# Antibody variants against a molybdopterin synthase sulfur carrier

The site on the bacterial molybdopterin synthase sulfur carrier subunit poses a problem of mixed charge. Arginines and acidic residues lie side by side, largely on loops, so a binder must pair with one charge without clashing with its neighbour, and must compensate for the water it displaces from both.

Target sequence: MATIRIPSTMRTLTRNQADVVIPGATVREVLANLDASYPGIGSKLLDERGAVRRYVNVFLNEDDIRALSELDTPVQDSDRLTLIPAMAGG

Starting antibody Fv: VH: QVQLVQSGAEVKKPGASVKVSCKGSGYTFTNFDIHWVRQAPGQRLEWIGEIMPIYGKPKYNQKFKGRVTLTVDISASTAYMELSSLRSEDTAVYYCARDDETHALPIWGQGTLVTVSS VL: DVVMTQSPLSLPVTPGEPASISCRSSQSLLSSRNKNLLNWYLQKPGQSPQLLIYGASNRASGVPDRFSGSGSGTDFTLKISRVEAEDVGVYYCMQSLEAPDTFGQGTKVEIK

This is the structural model for those sequences.
Amino acid sequence: MATIRIPSTMRTLTRNQADVVIPGATVREVLANLDASYPGIGSKLLDERGAVRRYVNVFLNEDDIRALSELDTPVQDSDRLTLIPAMAGG
Amino acid sequence: QVQLVQSGAEVKKPGASVKVSCKGSGYTFTNFDIHWVRQAPGQRLEWIGEIMPIYGKPKYNQKFKGRVTLTVDISASTAYMELSSLRSEDTAVYYCARDDETHALPIWGQGTLVTVSS
Amino acid sequence: DVVMTQSPLSLPVTPGEPASISCRSSQSLLSSRNKNLLNWYLQKPGQSPQLLIYGASNRASGVPDRFSGSGSGTDFTLKISRVEAEDVGVYYCMQSLEAPDTFGQGTKVEIK
Repeated sequence: MATIRIPSTMRTLTRNQADVVIPGATVREVLANLDASYPGIGSKLLDERGAVRRYVNVFLNEDDIRALSELDTPVQDSDRLTLIPAMAGG
Repeated sequence: QVQLVQSGAEVKKPGASVKVSCKGSGYTFTNFDIHWVRQAPGQRLEWIGEIMPIYGKPKYNQKFKGRVTLTVDISASTAYMELSSLRSEDTAVYYCARDDETHALPIWGQGTLVTVSS
Repeated sequence: DVVMTQSPLSLPVTPGEPASISCRSSQSLLSSRNKNLLNWYLQKPGQSPQLLIYGASNRASGVPDRFSGSGSGTDFTLKISRVEAEDVGVYYCMQSLEAPDTFGQGTKVEIK
């Protein structure tokens, strides 16, 4: 189980919850289970390949998962995910 | 205009190394990955790897792991591919390409011919 | 690695006639988001590859509407409704679902 911090721009999709607890052993599994629990949030987070959209940052604790193993990054029970909208360059 | 401009052709001997540069312009360099693809004469396109510029984090085709090194210089908006221990079979045109959200490769460099001969 | 297989490998055509190229993958290219990560490129003589179709059926910017893509899963088709002289070159399919990205053998389209 991991705690996911939901950005304010997406909270209507999580019934106005700022934090939700979601199971999963990897970031991929956690985000899939998040989407299953709160339909519609997956399309805000994932592109057509199922990769994290370029204008969304996902942090595992204090680390951007792009610097780790991306969606295959292991998730432990005490871990926190933070979803941060980012401005795309260009 | 979004452009990728590569360094010029190289002639190398077996056992040497080559480093090809790929300068991006017309876009924010750190927002997109740079892919490297080669094409030996008369052969299909072959993916070498990709690099995520913001973290300098490469992914390699396992076929080339150990001989290829992908790097970036963010301040110069330039990606580099270095291939070591060259063999005659490495003679090819080497391309850099930029991806986008579709995960296709819409933008390609002009290609760099690397010839490996004794 | 996902194996991409094209047919035919050589396709002589008469200008104004249609052309059709098949691409098959060794595994489904359908993502967890139900999108097909199959792309088509044209490499004209002496040039870099250029993107024609992404996502199996979407034309890239500036690509004429005589080019169309279709298919799903493991079977994909590129069609040229009326071949023009400028369409000669080698056509490649590419999957971008799973690394390493892999290309088909190429289909050489030439005027007969």

All structures and binding effects here are inferred by computation, and none is measured. Numbering runs sequentially along each chain rather than by an antibody scheme. Binder residues are always marked heavy or light, and all others belong to the target. Each variant is built on and compared with the working design, the best up to that point.

## 1. Heavy D33N

Heavy D33, in CDR-H1, only grazes target R54. With asparagine in its place, predicted affinity is higher, and the variant becomes the working design.

The new amide is just as marginal a contact. Elsewhere, heavy E101 gains a hydrogen bond to the R54 backbone, while heavy K59 loses its salt bridge with E70. The benefit may be indirect, with removal of a negative charge letting the acidic CDR-H3 settle differently.

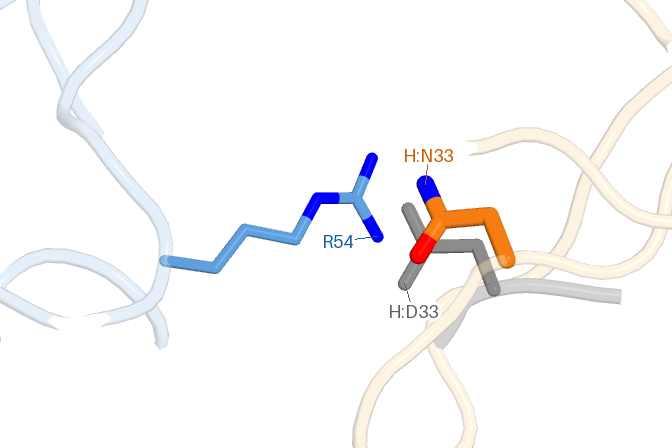
Heavy D33N beside target R54, with the old side chain in gray, the new one in orange and the target in blue. The close-ups each come from a single predicted structure, whose polar contacts are dashed; the discussion ignores those that don't recur across predictions.

## 2. Light S96G

Glycine replaces light S96, a CDR-L3 residue whose backbone hydrogen-bonds to target R49. The variant scores below the working design, so serine stays.

Glycine hardly reaches R49, and heavy N31 and heavy E101 lose hydrogen bonds to R54. Since glycine has the same backbone groups, the serine side chain probably helps by holding the loop in shape.

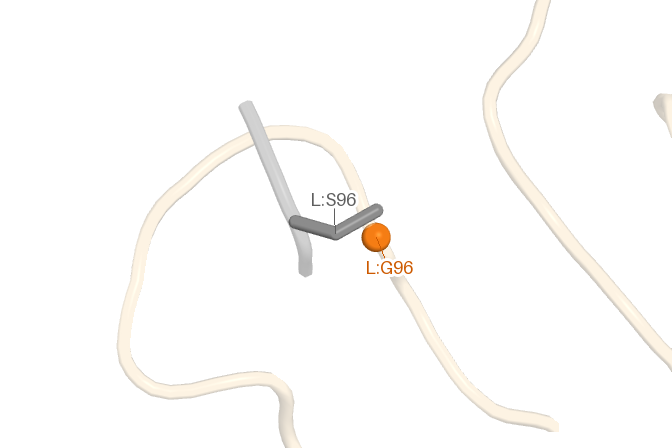
Light S96G, with no target residue near enough to be drawn.

## 3. Light R33S

Light R33 in CDR-L1 forms a salt bridge with target D35 and lies against G42, L46, E48 and G50. Shortening it to serine has a strongly negative predicted effect, and arginine is kept.

The variant cannot be placed reliably on the target, so its contacts are unknown. Serine is presumably too short to cover the surface that arginine spans.

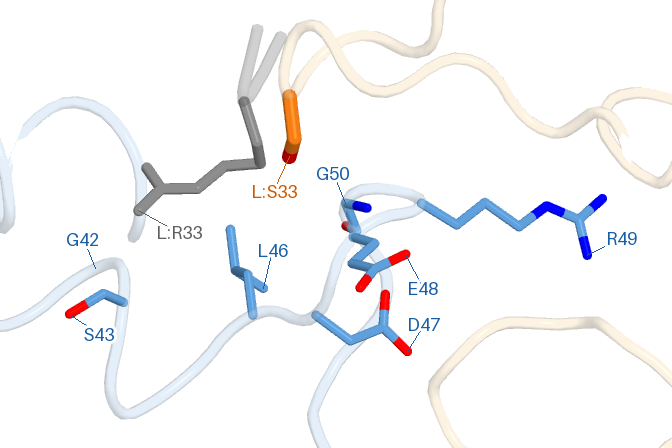
Light R33S with target G42, S43 and the stretch from L46 to G50.

## 4. Heavy H103Y

Heavy H103, in CDR-H3, rests against target D47 and R49 and hydrogen-bonds to both. A tyrosine here comes out behind in the prediction and is dropped.

Tyrosine keeps the packing and the bond to D47, but not the bond to R49. The positive charge of heavy K59 also comes close to R49. Histidine's compact ring, able to donate and accept hydrogen bonds at separate nitrogens, may better suit this adjacent acid and base.

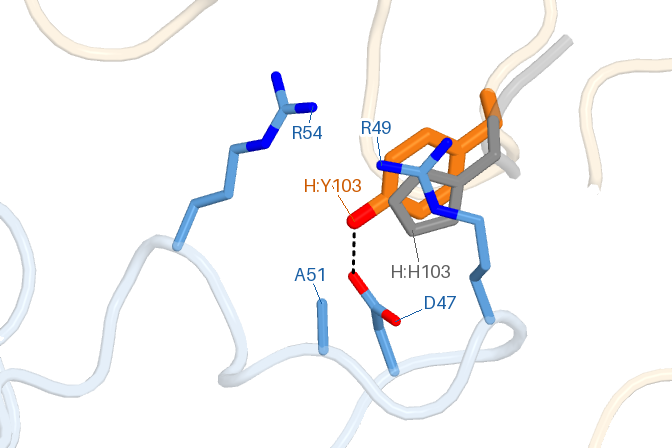
Heavy H103Y among target D47, R49, A51 and R54.

## 5. Light L97D

This variant puts aspartate at light L97, which sits in CDR-L3 at the very edge of target R49. Predicted affinity is lower, and leucine remains.

The aspartate stays peripheral and forms no salt bridge. Meanwhile heavy H103 loses its hydrogen bond to R49, and heavy K59 approaches that arginine. An unpaired acid may disturb the arrangement around R49 while giving little in return.

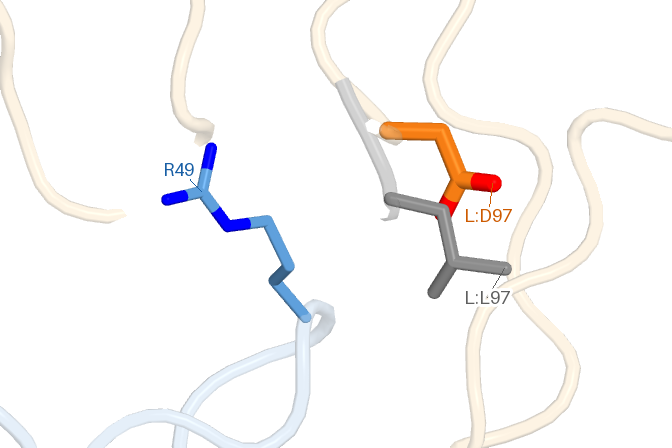
Light L97D near target R49.

## 6. Heavy F32Q and light K35R

Heavy F32 in CDR-H1, now only brushing target R54, becomes glutamine, and light K35 in CDR-L1, which leans on E48, becomes arginine. The pair scores below the working design, and neither mutation is kept.

The glutamine hydrogen-bonds to R54 and the arginine still meets E48. However, the backbone bond from heavy N31 to R54 disappears, as does the contact of light R33 with G42. The new bond may not repay these losses, though the cost cannot be assigned to either mutation alone.

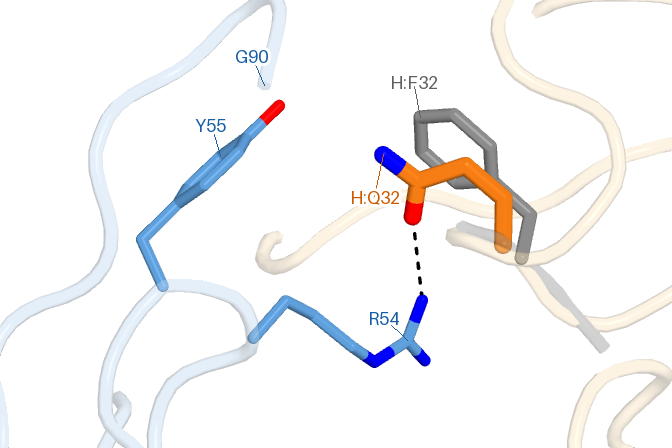
Heavy F32Q with target R54, Y55 and G90.

## 7. Light S32Q

Light S32 in CDR-L1 makes glancing contact with target R49 and G50. The glutamine variant is expected to be a weaker binder and is set aside.

The longer side chain finds no lasting partner, and its neighbour, light R33, loses hold of D35 and G42. A small residue here may help the loop sit close to the target.

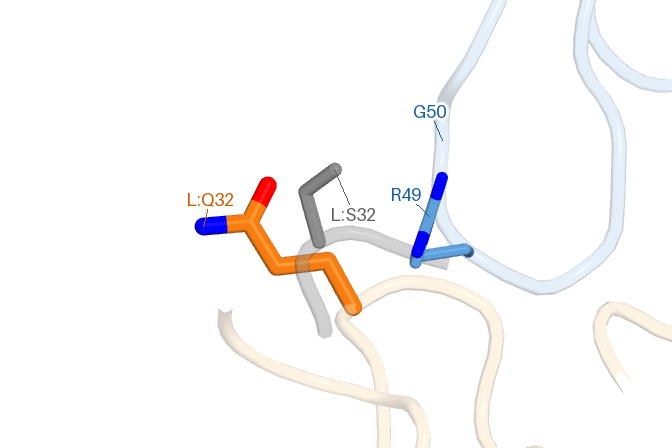
Light S32Q beside target R49 and G50.

## 8. Heavy D100Q and heavy H103N

Both mutations fall in CDR-H3, where heavy D100 scarcely meets target R54 and heavy H103 bonds to D47 and R49. Their combined predicted effect is negative, leaving the working design unchanged.

No dependable model of the complex emerges, so contacts cannot explain the result. Asparagine may lack histidine's reach, but the loss of the acid could also matter.

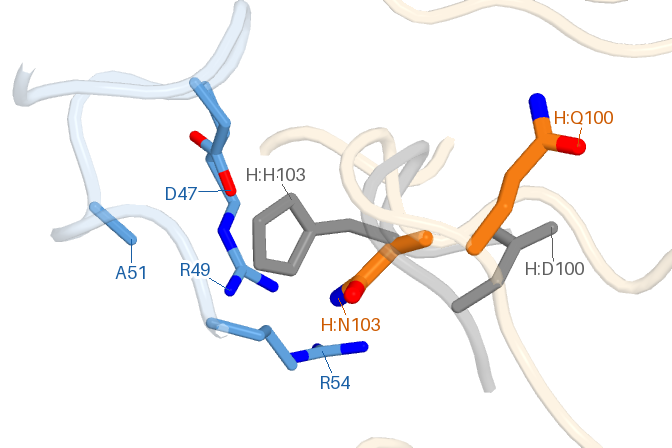
Heavy H103N and heavy D100Q with target D47, R49, A51 and R54.

## 9. Light D101Y

Light D101 in CDR-L3 has no consistent contact with the target. Changed to tyrosine, it comes out ahead in the prediction, and the mutation is carried forward.

The tyrosine hydrogen-bonds to R49, probably because it spans a gap that aspartate cannot. Farther away, heavy T28 picks up G89 and light R33 releases G42. At this position, reach appears to count for more than a charge opposite to the arginine's.

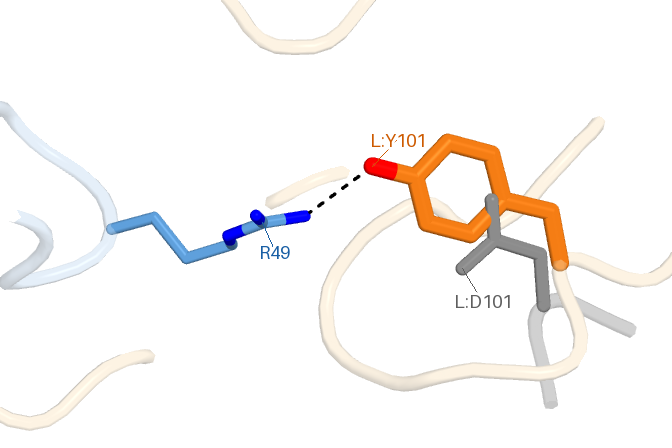
Light D101Y and target R49.

## 10. Heavy N31I

In the working design, heavy N31 of CDR-H1 only skims target R54, G89 and G90. Isoleucine gives higher predicted affinity and is retained.

It packs against target Y55, and a branched hydrocarbon plausibly suits that aromatic ring better than a polar amide does. Heavy K57 also gains a salt bridge with E70. Light R33 gains packing on L46 and loses its bridge to D35, which suggests that this particular bridge is dispensable.

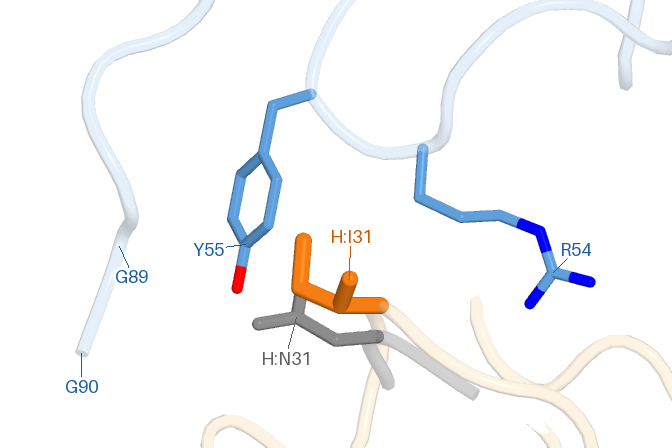
Heavy N31I with target R54, Y55, G89 and G90.

## 11. Heavy Y55R

Heavy Y55, in CDR-H2, hydrogen-bonds to target D64 and lies across D64, R66 and A67. With arginine there, the variant scores far below the working design, and tyrosine stays.

Arginine touches only D64 and makes no salt bridge with it. Other contacts shift: heavy K59 replaces heavy K57 as the partner of E70, and heavy F32 comes off R54. The likely costs are the lost ring packing and hydrogen bond, along with a positive charge placed near R66.

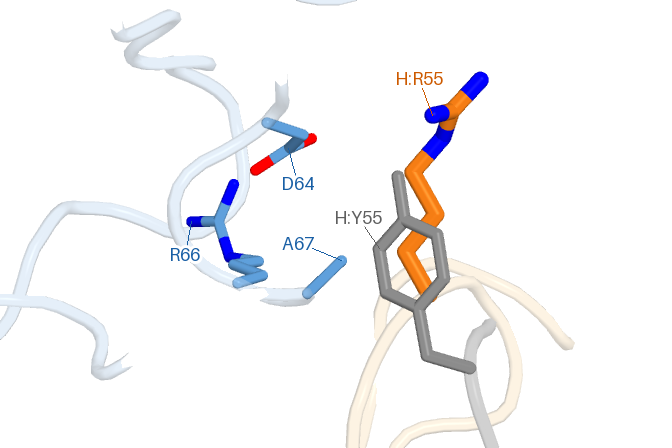
Heavy Y55R beside target D64, R66 and A67.

## 12. Heavy I54K and light L37Q

Lysine replaces heavy I54, a CDR-H2 residue with no stable target partner, and glutamine replaces light L37, which lies against target R49 from CDR-L1. This variant is expected to be a stronger binder, and both mutations enter the working design.

Heavy K54 forms a salt bridge with D64, while light Q37 preserves the packing on R49. The added charge pair is a plausible explanation, but neither mutation is tested alone.

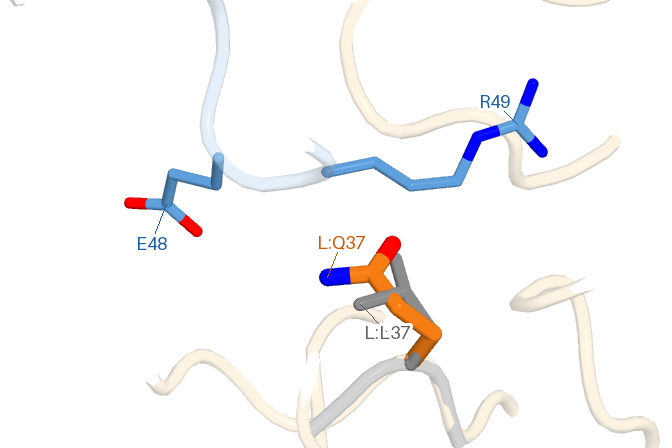
Light L37Q with target E48 and R49.

## 13. Heavy H103I

Heavy H103 still hydrogen-bonds to target D47 and R49 and packs against the latter. With isoleucine, predicted affinity is much lower, so histidine is kept.

Isoleucine maintains the packing, but its side chain can make neither bond. The backbone bond from light S96 to R49 goes too. Tyrosine, which keeps the D47 bond, costs less in its own comparison, supporting the idea that this position depends on polar contacts.

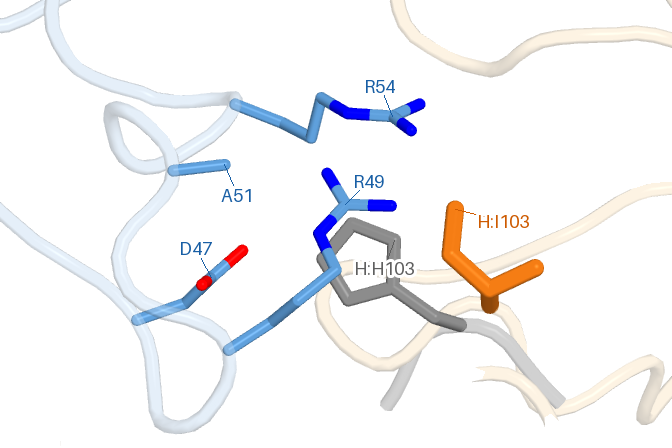
Heavy H103I among target D47, R49, A51 and R54.

## 14. Light Q37E

Light Q37 rests on target R49, and glutamate offers nearly the same shape with a negative charge. The variant comes out far behind in the prediction, and glutamine remains.

Glutamate does form a salt bridge with R49. Yet heavy H103 loses its bond to that arginine, and light S31 loses both its packing there and its bond to the E48 backbone. Heavy E101 also ends up near the like-charged D47. The bridge seems to come at the expense of a network that neutral leucine and glutamine both accommodate.

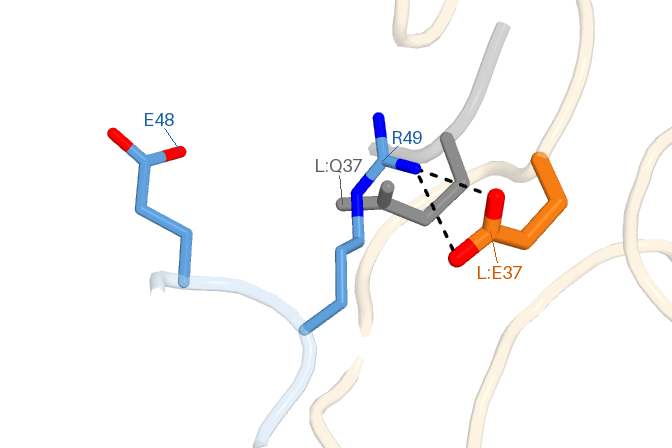
Light Q37E beside target E48 and R49.

## 15. Heavy D99G

Heavy D99 in CDR-H3 makes a salt bridge with target R54. The predicted effect of glycine is negative, and aspartate is retained.

Glycine has no persistent target contact, and light R33 loses a hydrogen bond to the D47 backbone. The missing charge pair is the simplest explanation, perhaps compounded by a looser loop.

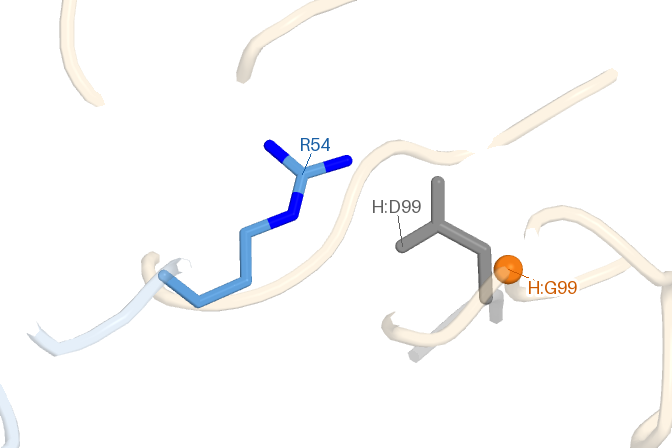
Heavy D99G near target R54.

## The best design and what the target favors

The best design is variant 12, which carries heavy N31I, heavy D33N, heavy I54K, light L37Q and light D101Y. Its predicted affinity is much higher than that of the start, and its interface is modelled with confidence.

Final sequence: VH: QVQLVQSGAEVKKPGASVKVSCKGSGYTFTIFNIHWVRQAPGQRLEWIGEIMPKYGKPKYNQKFKGRVTLTVDISASTAYMELSSLRSEDTAVYYCARDDETHALPIWGQGTLVTVSS VL: DVVMTQSPLSLPVTPGEPASISCRSSQSLLSSRNKNQLNWYLQKPGQSPQLLIYGASNRASGVPDRFSGSGSGTDFTLKISRVEAEDVGVYYCMQSLEAPYTFGQGTKVEIK

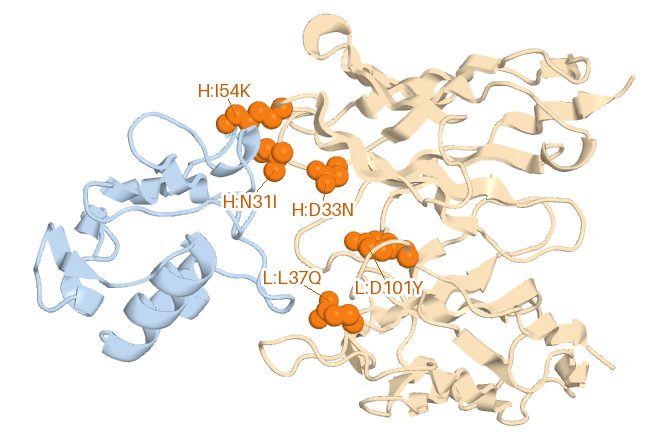
The whole final complex, with the target in pale blue, the binder in pale orange and side chains that differ from the start as orange spheres.

Around target R49, the predictions favor a largely neutral hydrogen-bonding network: histidine at heavy 103, tyrosine at light 101, serines at light 31 and light 96, and an uncharged side chain at light 37. The long light R33 covers the surrounding loop, with a small residue preferred beside it at light 32.

At target R54 and Y55, they favor an acid at heavy 99 and hydrophobic packing from heavy I31 and heavy F32, with neutral asparagine at heavy 33 and heavy E101 pairing with nearby R53. From D64 to E70, they favor tyrosine at heavy 55, flanked in the best design by lysines at heavy 54 and heavy 57 that meet the target's acids.

The changes most disfavored are shortening light R33 to serine, putting an aliphatic residue at heavy 103, replacing heavy Y55 with arginine and placing an acid at light 37. On this mixed surface, an opposite charge nearby is not enough, and a new salt bridge appears worthwhile only where the surrounding hydrogen bonds and packing survive.